The target is V-type ATP synthase subunit E.

Target sequence: MGKSTVADTVIEDARKIAKEYSEQLEEKKKSKLHDVENAVDKLKIKKQDYLKEKTSLLARTEASRTNLEIKRKRLRMEQEVLEEIFTITKTKLENIEAKKREIILKKLISVAELEYIFSNKNDEKYARKLVGEKYKGNINTIGGISTGDPTGKIKEDFTFEALLNYVFENNLKEIRDILFGEAEYGFKCSIL

Starting binder sequence: DDEEERREFIEEAADPIKKALIFFLIHALSSGSDDSRPIRAFRPYLLSQFRALRERLKARRIR

Nothing here rests on a binding measurement: every structure and every effect is a prediction.

## Trial 1: Lys18 and Ile39

In the binder's first helix, Lys18 rests against the target's Lys92 and Leu93, while Ile39, in its loop, has no lasting contact. What happens with alanine in place of Lys18 and asparagine in place of Ile39?

The pair is predicted to be tolerated, and the starting design remains the running best. Ala18 reaches only Lys92, but binder Ile22 picks up Leu93, and Asn39 meets target Tyr166. Losses and gains may roughly cancel.

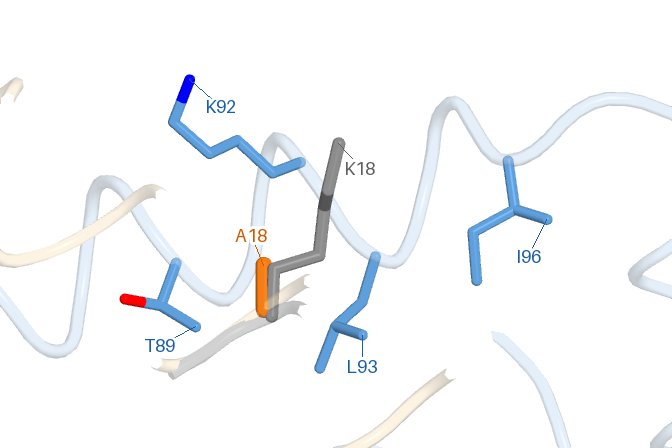
Alanine (orange) in place of Lys18 (gray), with target Thr89, Lys92, Leu93 and Ile96 in blue. The close-ups each come from a single predicted structure, whose polar contacts are dashed; a bond that most other predictions lack is treated as absent in the text.

## Trial 2: Lys58

Lys58, in the binder's second helix, lies against target Tyr185. Does tyrosine in place of Lys58 make a better neighbor for that ring?

The ranking hardly moves, so the substitution is set aside. Tyr58 finds no stable partner, which suggests that the original contact contributes little.

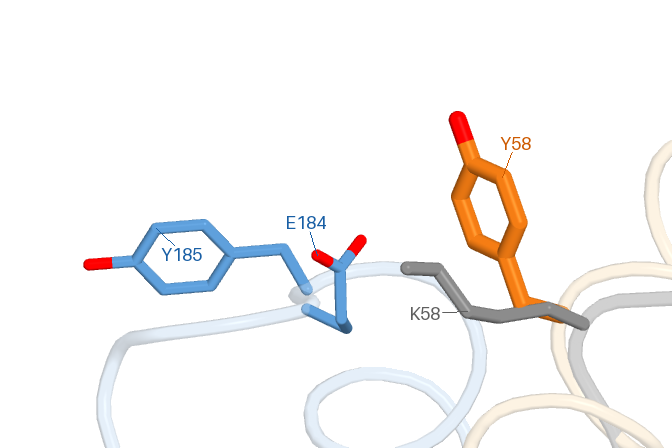
Tyrosine in place of Lys58, near target Glu184 and Tyr185.

## Trial 3: Arg43 and Phe50

Along the binder's second helix, Arg43 hydrogen-bonds to target Asn171 and forms a salt bridge with Glu174. Phe50 sits on the target's Ile175, Ile178 and Leu179. How does the design fare with lysine in place of Arg43 and arginine in place of Phe50?

It ranks lower and is dropped. No reliable model of the complex emerges. Burying a charge in Phe50's hydrophobic patch is a likely cost, though lysine may also be unable to match arginine's hydrogen bonding.

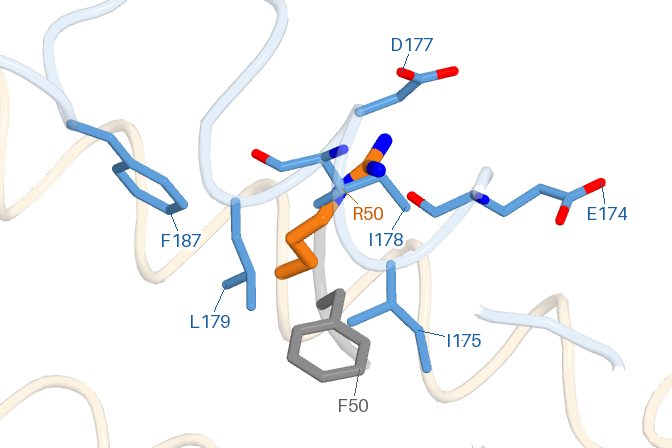
Arginine in place of Phe50, overlaid on the earlier design's pose, near target Ile175, Ile178 and Leu179.

## Trial 4: Glu5 and Ala14

In the binder's first helix, Glu5 has no regular partner, and Ala14 nestles against target Ile88, Thr89 and Lys92. What follows from lysine in place of Glu5 and glutamine in place of Ala14?

The variant comes out far behind in the prediction and is discarded. Its placement on the target is uncertain. Glutamine may be too long for a space that suits a methyl group, although the charge reversal at position 5 could contribute.

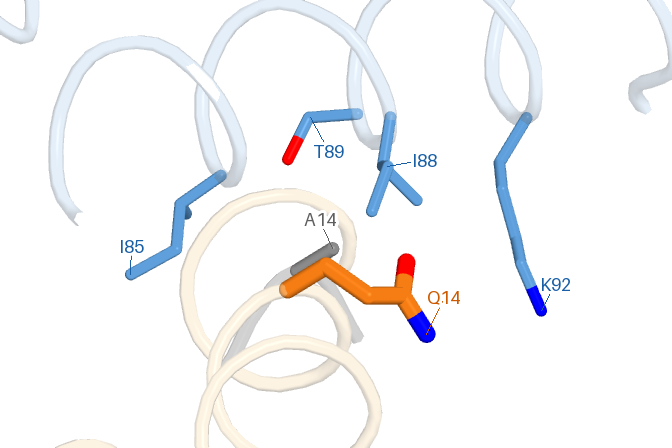
Glutamine in place of Ala14, near target Ile85, Ile88, Thr89 and Lys92.

## Trial 5: Ile10 and Asp35

The binder's Ile10, in the first helix, touches target Glu84, Ile85 and Ile88, while Asp35 in the loop holds no steady contact. What do serine in place of Ile10 and phenylalanine in place of Asp35 bring?

This design is predicted to bind better and becomes the running best. Ser10 hydrogen-bonds to Glu84, Phe35 settles on target Phe158 and Leu163, and binder Arg6 gains a salt bridge to target Glu80. A hydroxyl suits a carboxylate and an aromatic ring suits a nonpolar surface, so either substitution could be responsible.

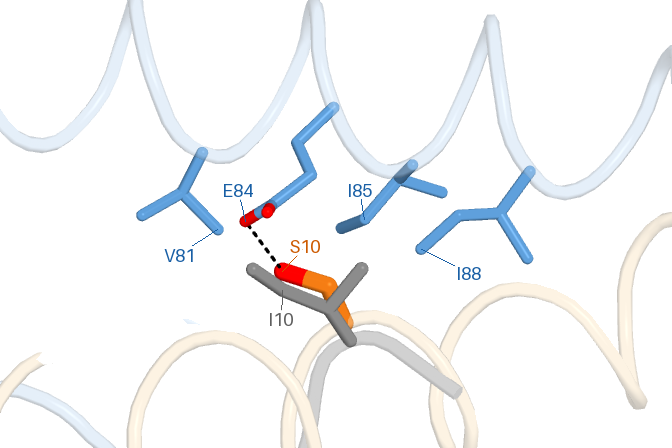
Serine in place of Ile10, near target Val81, Glu84, Ile85 and Ile88.

## Trial 6: Leu25 and Ile39

Leu25, late in the binder's first helix, contacts target Ile104 and Leu163, and the loop's Ile39 now leans on target Tyr166. Where do isoleucine in place of Leu25 and asparagine in place of Ile39 take the design?

It ranks higher, and both substitutions are carried forward. Ile25 keeps the old partners and adds target Lys107 and Leu108. Asn39 loses touch with Tyr166, which instead forms backbone hydrogen bonds with binder Phe35 and Arg37. Isoleucine's branching may fit this hydrophobic site better, but the loop's adjustment could matter too.

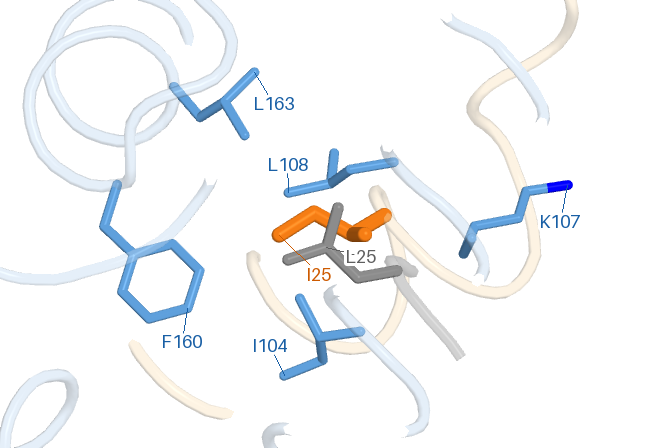
Isoleucine in place of Leu25, among target Ile104, Lys107, Leu108, Phe160 and Leu163.

## Trial 7: Ile22 and Arg61

The binder's Ile22, in the first helix, lies against target Ile96, Lys100 and Ile104. Arg61, near the end of the second, currently has no firm contact. What about glutamate in place of Ile22 and histidine in place of Arg61?

The prediction is about level, and neither is kept. Glu22 gives up Ile104 but forms a salt bridge with Lys100, perhaps an even trade. His61 stays unengaged.

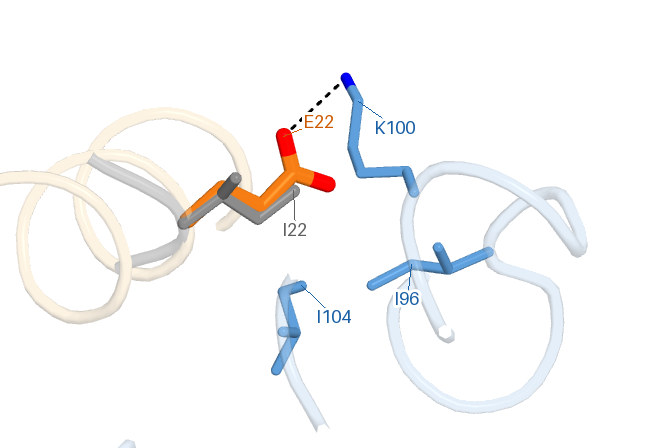
Glutamate in place of Ile22, near target Ile96, Lys100 and Ile104.

## Trial 8: Arg6 and Leu29

Arg6, early in the binder's first helix, forms salt bridges with target Glu80 and Glu84 and touches Val81 and Ile191. The loop's Leu29 rests on target Val111, with a backbone hydrogen bond to Lys107. How do phenylalanine in place of Arg6 and glutamine in place of Leu29 compare?

Together they are predicted to be damaging, and the running best stands. Phe6 lies against target Val81, Glu84 and Phe187 but cannot make salt bridges. Gln29 disengages, and binder Ser10 loses its hydrogen bond. Both sites plausibly suffer, one losing a charge and the other a hydrophobic side chain.

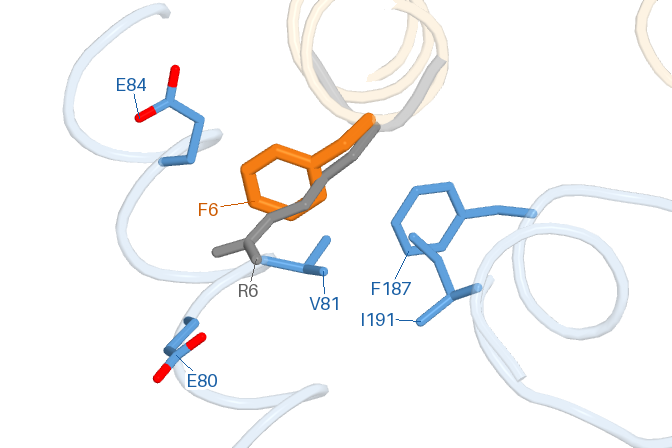
Phenylalanine in place of Arg6, near target Glu80, Val81, Glu84 and Phe187.

## Trial 9: Glu11 and Pro38

Glu11, in the binder's first helix, touches target Ile88 and pairs with the charge of Lys92. Pro38 in the loop only grazes target Tyr166 and Asn170. What comes of valine in place of Glu11 and phenylalanine in place of Pro38?

The variant is predicted to bind worse and is not kept. Val11 retains Ile88 without the salt bridge. Phe38 reaches target Val167, and the loop exchanges some hydrogen bonds for others. The missing charge, or a loop reshaped without its proline, may explain the decline.

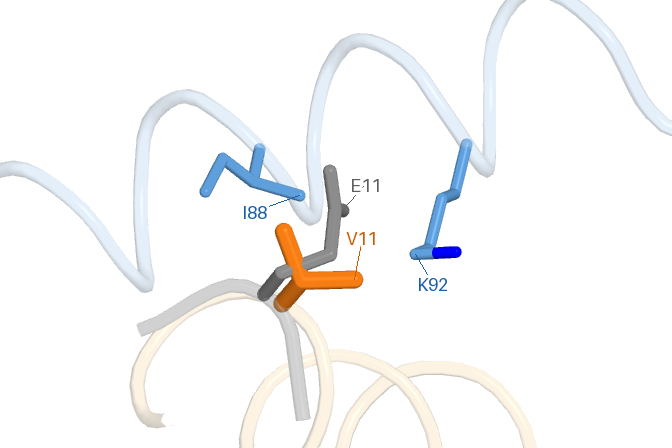
Valine in place of Glu11, beside target Ile88 and Lys92.

## Trial 10: Leu21

From the binder's first helix, Leu21 meets the target's Leu93, Leu163 and Leu164. What does glutamate in place of Leu21 do?

It ranks far lower and is rejected, with no dependable bound arrangement. As the only substitution, it accounts for the drop. A carboxylate among leucines would probably shed its water without finding a polar partner.

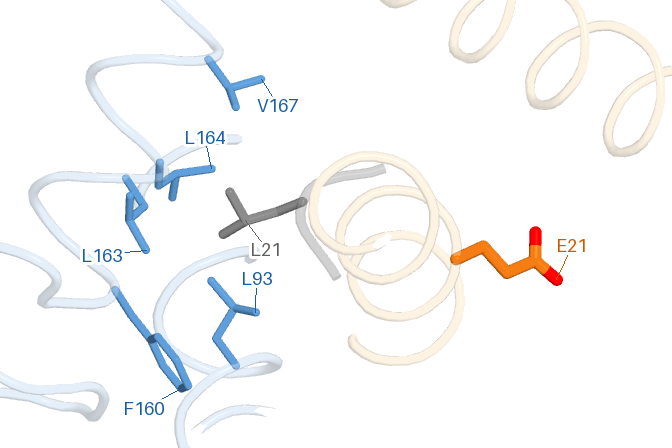
Glutamate in place of Leu21, overlaid on the earlier design's pose, among target Leu93, Leu163 and Leu164.

## Trial 11: Ser30 and Arg54

The binder's Ser30, in the loop, just brushes target Val111, and Arg54, in the second helix, now does the same with target Ile178. How much do threonine in place of Ser30 and histidine in place of Arg54 matter?

The pair is predicted to be severely damaging and is left out. The complex cannot be modelled with confidence, and such faint original contacts do not explain why.

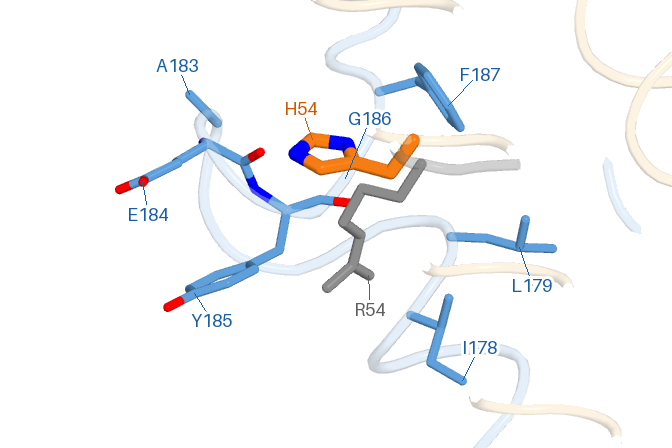
Histidine in place of Arg54, overlaid on the earlier design's pose, near target Ile178, Leu179 and Tyr185.

## Trial 12: Glu5 and Ala14

The binder's Glu5 still lacks a partner, and Ala14 still sits against target Ile88, Thr89 and Lys92. What if valine in place of Glu5 accompanies glutamine in place of Ala14?

This variant ranks far below the running best and is dropped, again without a trustworthy pose. Gln14 is common to this trial and trial 4, so crowding there is the likelier cause, although both also remove Glu5.

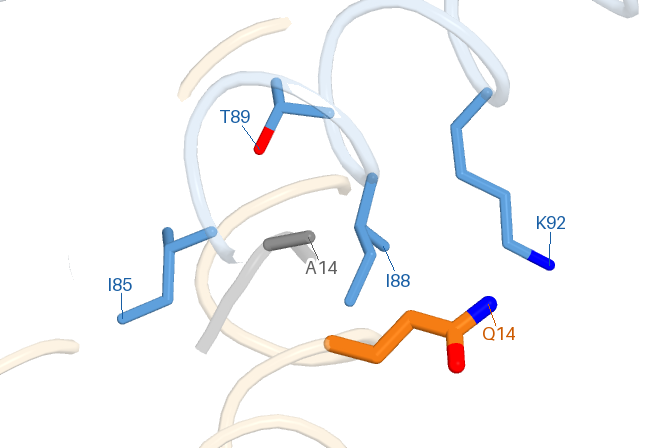
Glutamine in place of Ala14, facing target Ile85, Ile88, Thr89 and Lys92.

## Trial 13: Phe50 and Arg54

The binder's Phe50 covers target Ile175, Ile178 and Leu179, while Arg54 skims Ile178. How are tryptophan in place of Phe50 and isoleucine in place of Arg54 received?

The design is predicted to bind much worse and goes no further. No convincing pose is found. Tryptophan may be too bulky for the patch, but losing Arg54, as in trial 11, could also be responsible.

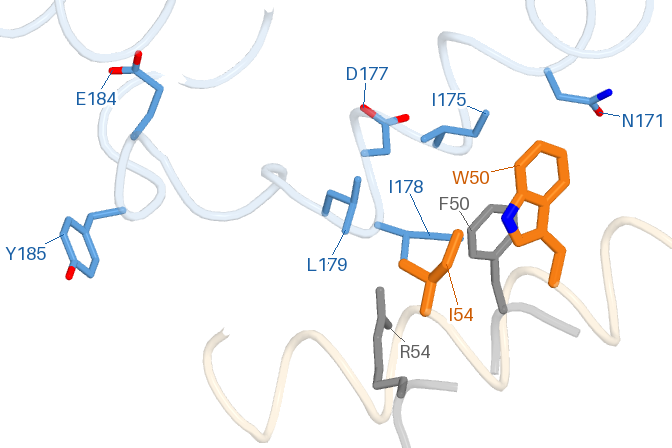
Tryptophan in place of Phe50 and isoleucine in place of Arg54, near target Ile175, Ile178, Leu179 and Tyr185.

## Trial 14: Ile17

Ile17, midway along the binder's first helix, touches target Thr89 and Phe168. Does leucine in place of Ile17, a change of shape alone, register?

It comes out ahead in the prediction and becomes the running best. Leu17 keeps both partners and reaches target Leu164. Binder Phe24 and Ile25 gain target Val167 and Phe160 respectively, while binder Ile22 and Ile26 lose contacts. Leucine branches farther from the backbone, which probably fills this hydrophobic site better.

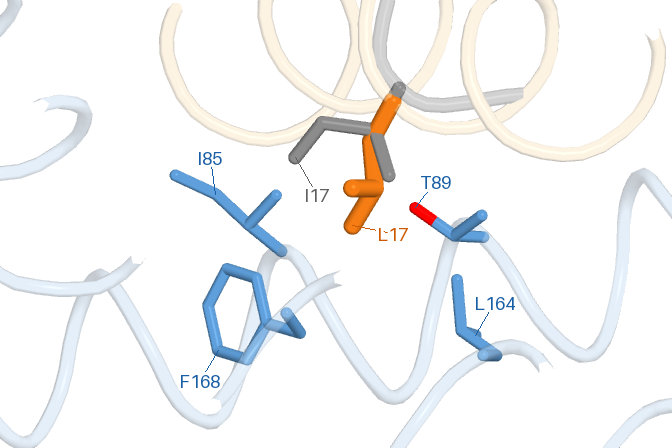
Leucine in place of Ile17, among target Ile85, Thr89, Leu164 and Phe168.

## Trial 15: Ser31 and Arg61

Ser31, in the binder's loop, lightly touches target Ser110, Val111 and Glu113, and binder Arg61 now rests on target Tyr185. What is the effect of histidine in place of Ser31 and alanine in place of Arg61?

The ranking is essentially unchanged, and so is the running best. His31 hydrogen-bonds to the backbone of Ser110, while Ala61 and binder Lys58 both miss Tyr185. As in trial 2, that contact appears dispensable.

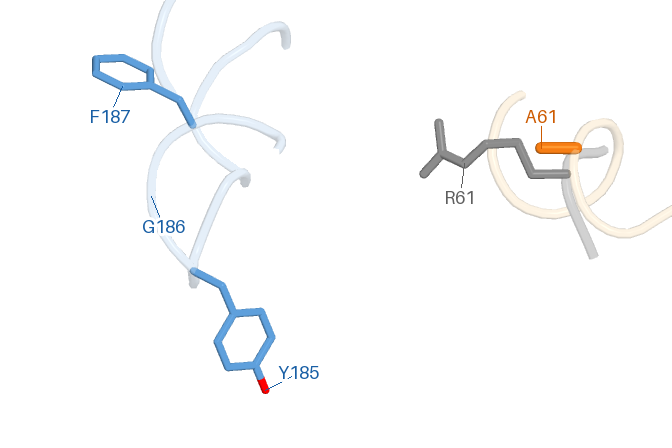
Alanine in place of Arg61, near target Tyr185, Gly186 and Phe187.

## Trial 16: Arg54

The binder's Arg54 now lies against target Ile178. What happens with lysine in place of Arg54?

The substitution is predicted to be neutral and is not adopted. Lys54 hydrogen-bonds to the backbone of target Leu179. A long, positive side chain may be what suits this position, although histidine and isoleucine were only tried alongside other substitutions.

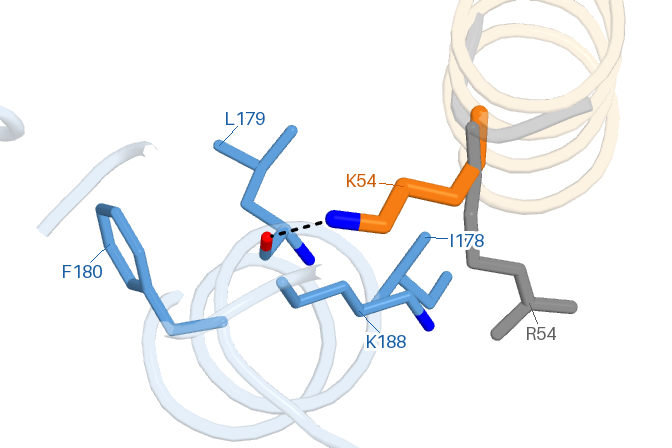
Lysine in place of Arg54, near target Ile178, Leu179, Phe180 and Lys188.

## Trial 17: Glu11

The binder's Glu11 lies against target Lys92 and forms a salt bridge with it. How does the shorter aspartate in place of Glu11 do?

It ranks about the same, so glutamate stays. Asp11 preserves the salt bridge. Taken with the valine in trial 9, this suggests that charge matters more here than length.

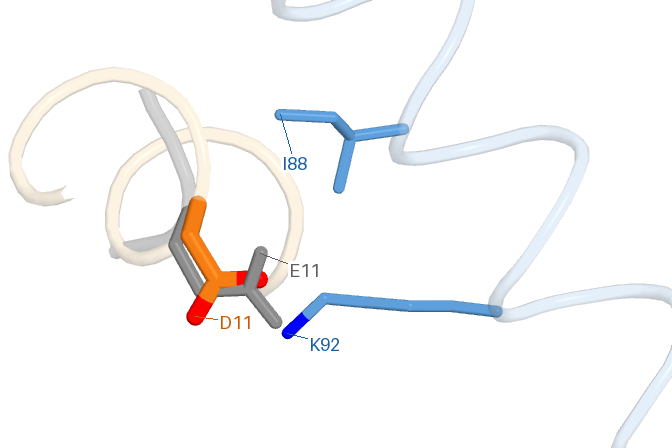
Aspartate in place of Glu11, beside target Ile88 and Lys92.

## What the target wants from a binder

The best design overall comes from trial 14 and ranks far above the start, with a confidently predicted interface. It carries Ser10, Leu17, Ile25, Phe35 and Asn39.

Final binder sequence: DDEEERREFSEEAADPLKKALIFFIIHALSSGSDFSRPNRAFRPYLLSQFRALRERLKARRIR

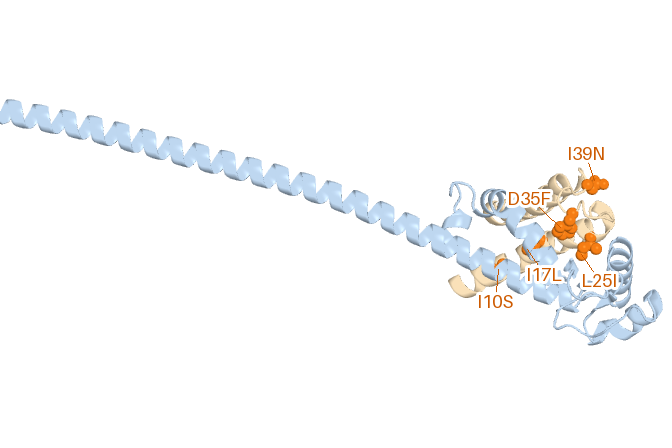
The final complex, with the target pale blue, the binder pale orange and the side chains that differ from the start as orange spheres.

The predictions favor a closely fitted hydrophobic core. On the binder's first helix, that means leucine at 17 against target Leu164 and Phe168, leucine at 21 among the target's leucines, and isoleucine at 25 by target Ile104 and Leu108. Small Ala14 appears to suit its tight space. In the loop, Leu29 and Phe35 cover target Val111, Phe158 and Leu163, and on the second helix Phe50 covers target Ile175, Ile178 and Leu179.

Around this core, the predictions favor complementary polar groups: binder Arg6 and Ser10 facing target Glu80 and Glu84, an acid at binder position 11 facing target Lys92, and binder Arg43 facing target Asn171 and Glu174. Arginine or lysine suits binder position 54, while 18, 22, 58 and 61 seem more forgiving.

The clearest thing to avoid is a negative charge at binder position 21. With less certainty, because the substitutions came in pairs, the predictions also disfavor a long side chain at 14, a charged or larger one at 50, and losing the charges at 6, 11 or 54.